Target, a DUF493 domain-containing protein from Flavobacteriaceae: MYLLPARKRIFVENENCMSSESKSEAFYARLREQLEGDTQWPAPYLYKFIVPASNEKIAEIEAIFDRMGAEIQTRDSSKGTYTSVSIKVTMDSPDAVIEKYLQVSEVEGVISL

Starting antibody Fv, heavy (HC) and light (LC) chains each numbered sequentially: VH: QVQLVQSGAEVKKPGSSVKVSCKASGGSFRYSLISWVRQAPGQGLEWMGWIFTKYGMTNYAQKFQGRVIITADESSNTAYMELNSLKSEDTAVYYCAKLSFIGNRLLLFVGEENGLIWGQGTMVTVSS VL: DIVLTQTPLSLPVSLGDQASISCRSSQSLDEDDGDSGIHWYLQKPGQSPKLLIYKVSNRASGVPDRFSGSGSGTDFTLKISRVEAEDLGVYFCSQLDHFLEETFGAGTKLELK

The two are predicted to dock like this:
Amino acid sequence: MYLLPARKRIFVENENCMSSESKSEAFYARLREQLEGDTQWPAPYLYKFIVPASNEKIAEIEAIFDRMGAEIQTRDSSKGTYTSVSIKVTMDSPDAVIEKYLQVSEVEGVISL
Amino acid sequence: QVQLVQSGAEVKKPGSSVKVSCKASGGSFRYSLISWVRQAPGQGLEWMGWIFTKYGMTNYAQKFQGRVIITADESSNTAYMELNSLKSEDTAVYYCAKLSFIGNRLLLFVGEENGLIWGQGTMVTVSS
Amino acid sequence: DIVLTQTPLSLPVSLGDQASISCRSSQSLDEDDGDSGIHWYLQKPGQSPKLLIYKVSNRASGVPDRFSGSGSGTDFTLKISRVEAEDLGVYFCSQLDHFLEETFGAGTKLELK
Repeated sequence: MYLLPARKRIFVENENCMSSESKSEAFYARLREQLEGDTQWPAPYLYKFIVPASNEKIAEIEAIFDRMGAEIQTRDSSKGTYTSVSIKVTMDSPDAVIEKYLQVSEVEGVISL
Repeated sequence: QVQLVQSGAEVKKPGSSVKVSCKASGGSFRYSLISWVRQAPGQGLEWMGWIFTKYGMTNYAQKFQGRVIITADESSNTAYMELNSLKSEDTAVYYCAKLSFIGNRLLLFVGEENGLIWGQGTMVTVSS
Repeated sequence: DIVLTQTPLSLPVSLGDQASISCRSSQSLDEDDGDSGIHWYLQKPGQSPKLLIYKVSNRASGVPDRFSGSGSGTDFTLKISRVEAEDLGVYFCSQLDHFLEETFGAGTKLELK
């Protein structure tokens, strides 16, 4: 859902030289190049997320990484409001890494670290 | 270029409340984490809490839980920090700081310019 | 709850000196994030803090290469190879946890002898 929220944010942020969608595309293009240059693929990757403390939200994240041999660890915040989700998984390519960030971004209330 | 401009200095009596504003210009506000940090005179930095503007999600330091309310107004690109039941120990400079995101992805730790910016600070003096 | 202990609290120098500032964490920062433990800020008189070093050793944009960070586990160091007048001020180490909750050290004042 980057396209719809980002388009609305672009209207709010017209004082910026680049739109939110253009900044996202530029960011992931740079990340892709860095991942290709720094690492031989396949390679282990560590994802970190903050989500509302909810079994449903955790299951949504876990389903995105289903059948990948992912090692998932969770940690609750001190008040139990949020859960930190750490996922160690072997990824086939930089594009695969980016695809997961995009899939996770569709989960409402997720913050990707 | 991205800037955070905070409201002016305030003098308050014990038991009252203060609400400090933090207006963002340039850059994205909808996908931002606005953090509030204070510094008592001659002292160090103390994190108070944050708001993630997209979802209105907040996280408060235990010390301030129940006294601090952090809010954001997308229409004005302004975040607010309200501190209630003020004491003399709350005399400090209050800073807002913006952690930038692309979508829900944090930019701070990937070397992005403007991944973290600070407001100029707001002095709040609590005295009888 | 992580406590960051900075030493020294005051560091008198002459311009051109090397300077070294220590930050010790009450808990190891290696286990979850590897190199993402400690960040360093400089606060000049009358100014807001400015990020210098993130994730132990990475210089923020525009930070001169005379600043370097190192360390692991519980012990971290910021070094300035040749102190310049613009480097004077208070240096803080910090740590962001899995929920972006921040802890700061008490600060080290870098000042002229």

All structures and binding outcomes described here were predicted computationally, not measured.

## Round 1

With HC M57L and G103N, the predicted grip was about as tight as that of the template (the best design so far), which was retained. HC L57 kept the contacts with target Y82 and G109 and added P52. HC N103 hydrogen-bonded to target S24 and touched Y28, without evident benefit.

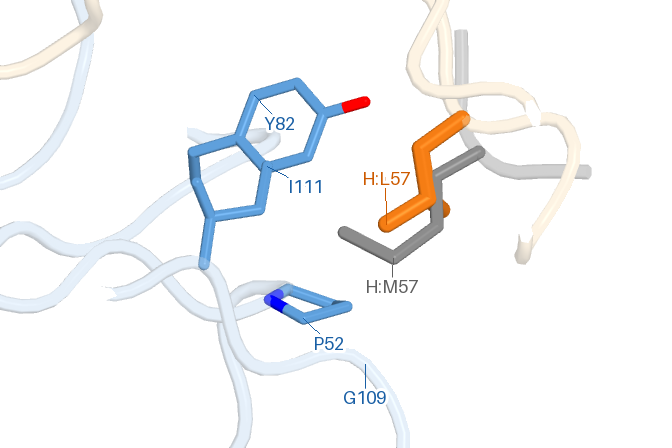
HC M57L near target P52, Y82 and G109, with the old side chain gray, the new orange and the target blue. In every panel, a dashed line is a polar contact in that particular model; the discussion ignores those that don't recur across predictions.

## Round 2

HC F52Y with LC I38L and F99Y had an unfavorable predicted effect. HC Y52 still met target I111, and LC position 38 remained outside the interface. LC Y99 hydrogen-bonded to the target backbone at R75 and D76, but the binder shifted and HC N104 lost target V110.

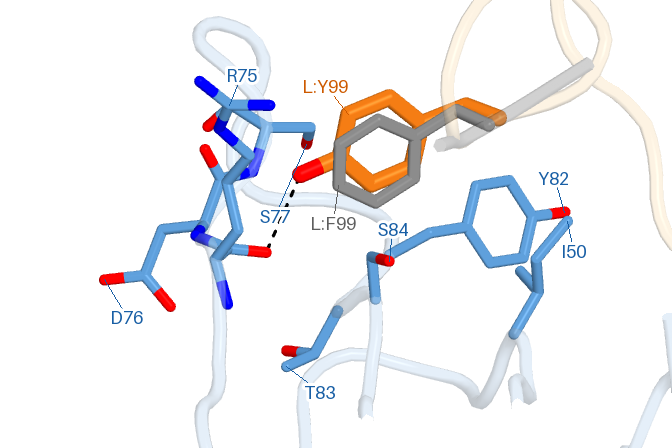
LC F99Y near target R75, D76 and Y82.

## Round 3

HC L106N with LC D33E and S36Q brought no clear modelled change from the template. The binder moved, and HC N106 lost leucine's contacts with target S112 and L113. LC Q36 made no stable contact, but a salt bridge from LC E33 to target K88 may have compensated.

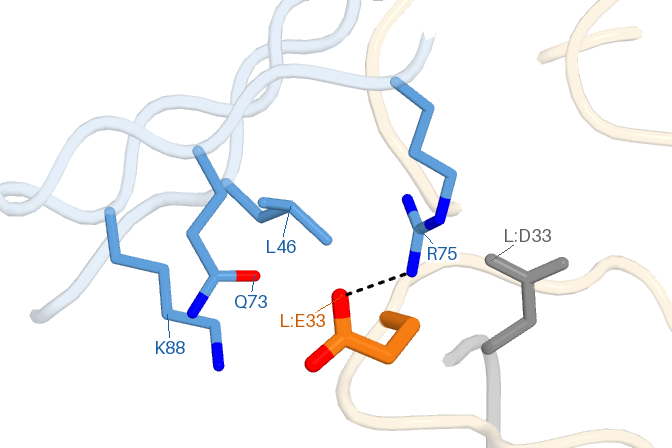
LC D33E near target R75 and K88, with the old binder superimposed on the new pose.

## Round 4

The variant with HC R105I and LC F99Y was predicted to bind far less tightly. HC I105 kept target Y101 and S112 but lost F27. LC Y99 again bonded to the target backbone but no longer lay against Y82 or T83, and the pose changed. Neither edit was isolated.

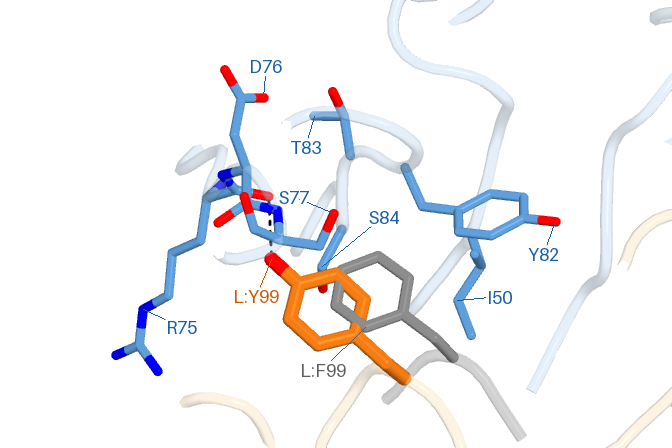
LC F99Y near target D76, Y82 and T83.

## Round 5

HC V110R with LC H98D gave a predicted affinity gain and became the template. Where histidine had hydrogen-bonded to target R75, LC D98 formed salt bridges with both K48 and R75. HC R110 exchanged valine's contact with target F27 for a hydrogen bond to the backbone of L113, the C-terminal residue. Both new charges plausibly complemented their surroundings.

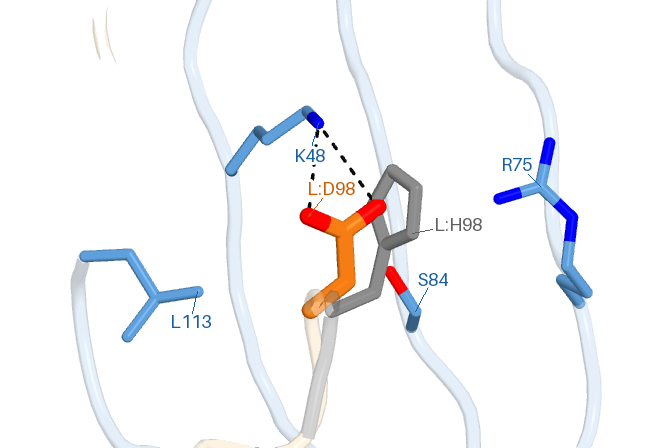
LC H98D near target K48 and R75.

## Round 6

HC N59R with LC D32T appeared detrimental to computed binding. HC R59 still touched target Y82, but HC W50 no longer did. LC T32 gave up the template's salt bridge to target K88 for a backbone hydrogen bond with K48, possibly a poor exchange.

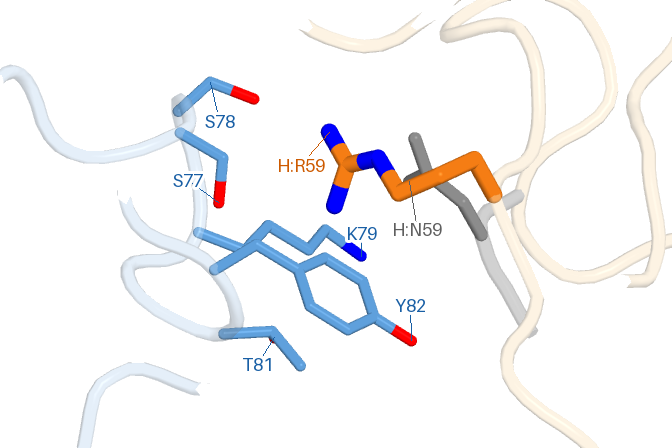
HC N59R near target K79 and Y82.

## Round 7

With LC D98L and L100V, the predicted grip was far looser. Uncharged LC L98 touched target L113 but could not bridge to K48 and R75, while the shorter LC V100 lost target I50 and L113. Either loss could explain the result and the accompanying displacement of the binder.

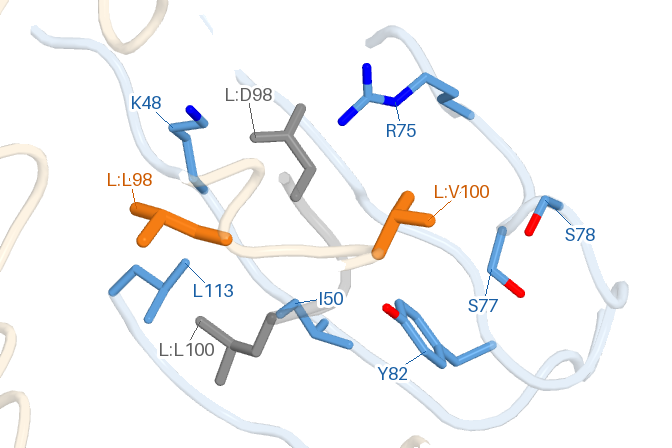
LC D98L and L100V near target K48, I50, R75 and L113.

## Round 8

HC F52Y with LC F99Y and L100G had a strongly unfavorable predicted effect. HC Y52 kept target I111, but in an altered pose LC Y99 traded target Y82 and T83 for backbone hydrogen bonds. LC G100 lost target L113 and only grazed I50, probably leaving hydrophobic surface uncovered.

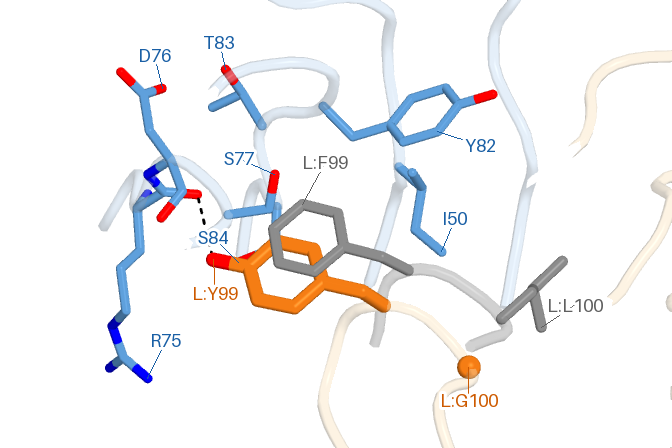
LC F99Y and L100G near target I50, D76 and Y82.

## Round 9

HC I102H with LC D33E left modelled binding essentially unchanged. HC H102 kept target S24 and F27, added a hydrogen bond to S24 and touched Y28 instead of K23, suggesting room for a polar ring. LC E33 merely brushed target L46.

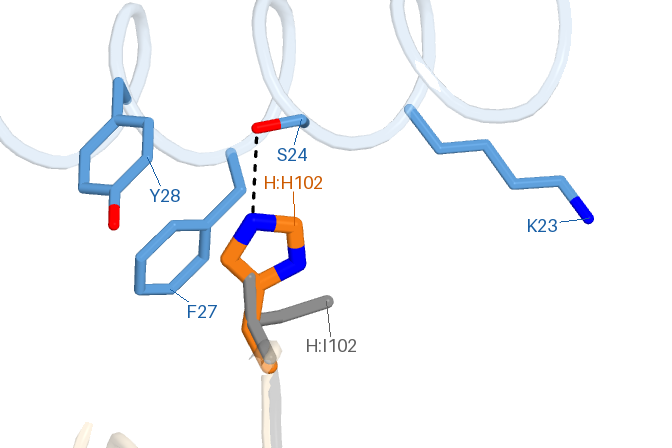
HC I102H near target S24, F27 and Y28.

## Round 10

The LC D32Y and F99E variant was predicted to bind much less tightly. LC Y32 replaced the salt bridge to target K88 with packing on L46, S86 and K88 and a hydrogen bond to Q73. Of phenylalanine's target contacts, LC E99 kept only S77. Losing the ring probably outweighed new salt bridges elsewhere.

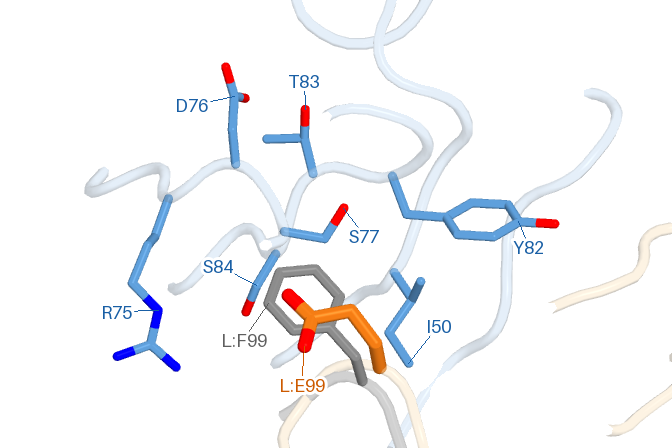
LC F99E near target S77, Y82 and S84.

## Round 11

HC F52W, Y55E and L107I left predicted affinity near parity. HC W52 and I107 preserved hydrophobic contacts with target I111 and F27, respectively. HC E55 stayed against target E108 and G109 and hydrogen-bonded to the G109 backbone.

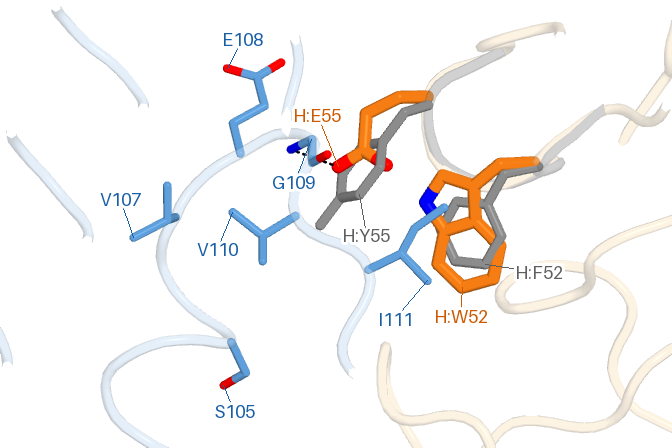
HC Y55E and F52W near target E108, G109 and I111.

## Round 12

HC Y55I, T58R and N104Y appeared harmful to computed binding. HC I55 lost target E108, while HC R58 kept its backbone bond to target Y82. HC Y104, perhaps too bulky, lost asparagine's hydrogen bonds to the target backbone at V110 and S112.

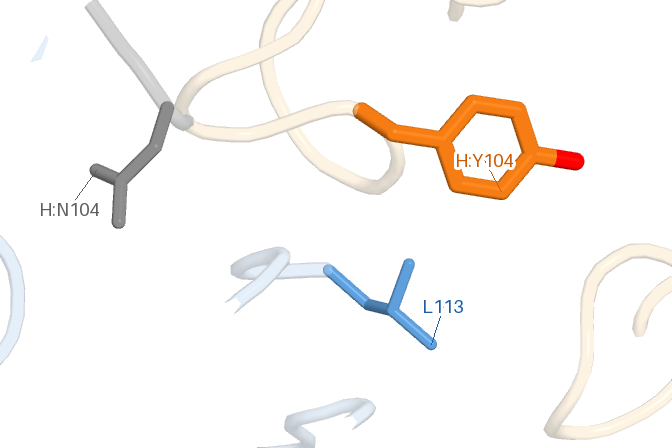
HC N104Y near target L113, with the old binder superimposed on the new pose.

## Round 13

With HC Y55W, T58I and L107M, the predicted grip was about the same. All three kept their target partners: E108 and G109, Y82, and F27, respectively. HC position 58 bonded through its backbone, which probably made its side chain exchangeable.

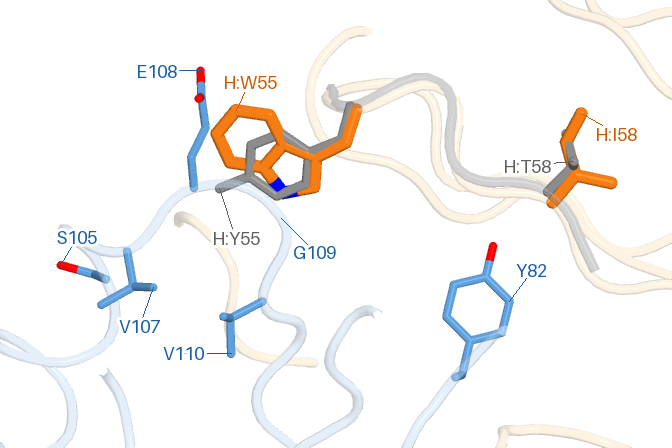
HC Y55W and T58I near target Y82, E108 and G109.

## Round 14

LC D33L and D35F had a negligible predicted effect. Neither aspartate had engaged the target consistently, nor did LC L33. LC F35 reached target L113 without apparent advantage.

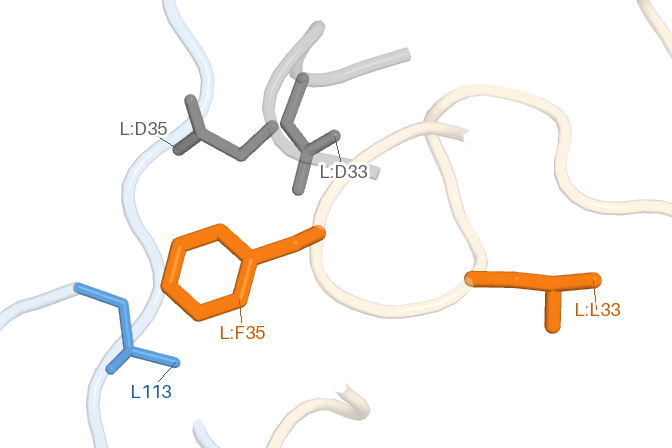
LC D33L and D35F near target L113, with the old binder superimposed on the new pose.

## Round 15

HC Y55V and I102L with LC F99Y produced a large modelled regression. HC V55 lost target E108 and G109, and HC L102 kept target F27 but not K23 or S24. LC Y99 again bonded to the target backbone, while the binder moved and HC N104 lost its hydrogen bond to target V110.

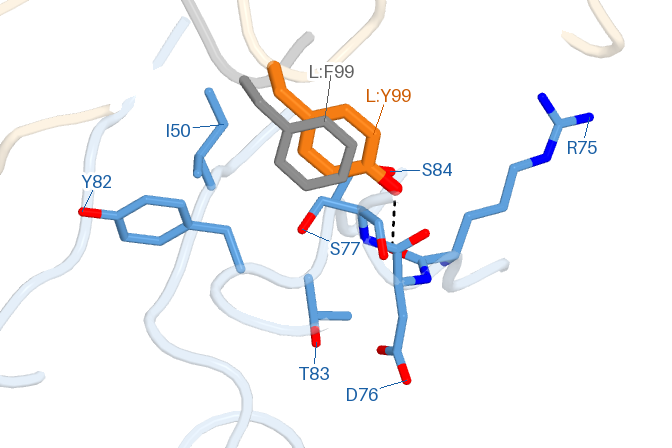
LC F99Y near target R75, S77 and Y82.

## Round 16

The variant with HC G103N and R105I and LC G37Y was predicted to bind more tightly and became the template. HC N103 hydrogen-bonded to target Y28, and LC Y37 made no lasting contact. HC I105 lost arginine's hydrogen bonds but kept target F27, Y101 and S112 and added Y28, an aromatic-rich setting suited to isoleucine.

HC R110 took over the hydrogen bond to target Y101, and LC E31 paired with target K48. Neither HC edit had brought a gain in its earlier combination, so any benefit probably depended on context, perhaps including HC R110.

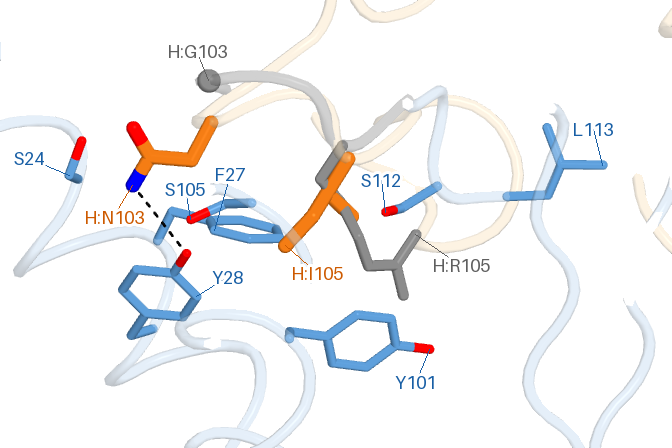
HC R105I and G103N near target F27, Y28 and Y101.

## Round 17

HC N104G with LC F99Y gave roughly equal predicted affinity, and the template was retained. HC G104 lost target V110 but preserved the backbone pairing with S112. LC Y99 bonded to the target backbone from R75 to S77 and kept Y82. This time the pose held, which may explain why tyrosine was tolerated.

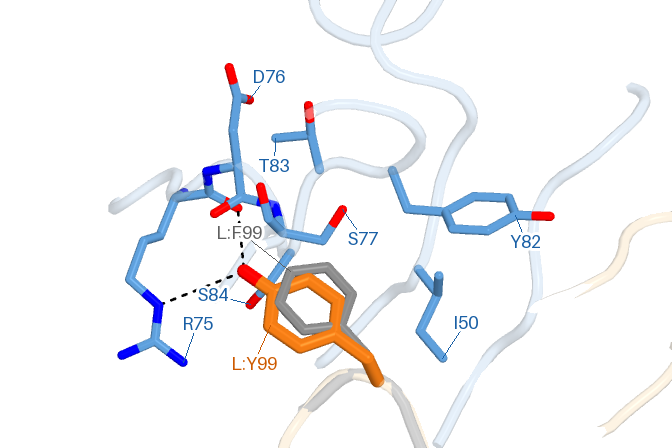
LC F99Y near target R75, D76, S77 and Y82.

## Final design and target preferences

The best design came from round 16 and was predicted to bind better than the start. It carried HC G103N, R105I and V110R with LC G37Y and H98D.

Final sequence: VH: QVQLVQSGAEVKKPGSSVKVSCKASGGSFRYSLISWVRQAPGQGLEWMGWIFTKYGMTNYAQKFQGRVIITADESSNTAYMELNSLKSEDTAVYYCAKLSFINNILLLFRGEENGLIWGQGTMVTVSS VL: DIVLTQTPLSLPVSLGDQASISCRSSQSLDEDDGDSYIHWYLQKPGQSPKLLIYKVSNRASGVPDRFSGSGSGTDFTLKISRVEAEDLGVYFCSQLDDFLEETFGAGTKLELK

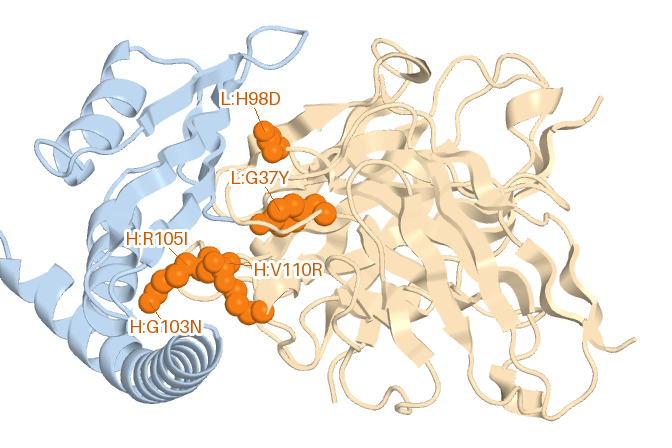
The final complex, with the target pale blue, the binder pale orange and side chains differing from the start as orange spheres.

Because edits always came in groups, preferences at single positions remained inferences. On the LC, the predictions favored an acid at 98 facing target K48 and R75, phenylalanine at 99 across the target strands around D76 and Y82, and leucine at 100 reaching target I50 and L113.

On the HC, they favored a compact residue at 104 that preserved backbone pairing with target S112. They also favored the combination of asparagine at 103 bonding to target Y28, isoleucine at 105 among target F27, Y28 and Y101, and arginine at 110 bonding to target Y101 and L113. HC 52, 55, 58, 102 and 107 accepted some substitutions that kept their main contacts.

The predictions disfavored variants that removed the charge at LC 98, replaced the ring at LC 99 with an acid, shortened LC 100 or placed a bulky ring at HC 104. LC F99Y never featured in an improved design despite its added hydrogen bonds, suggesting that preserving the existing fit mattered more than adding polar contacts.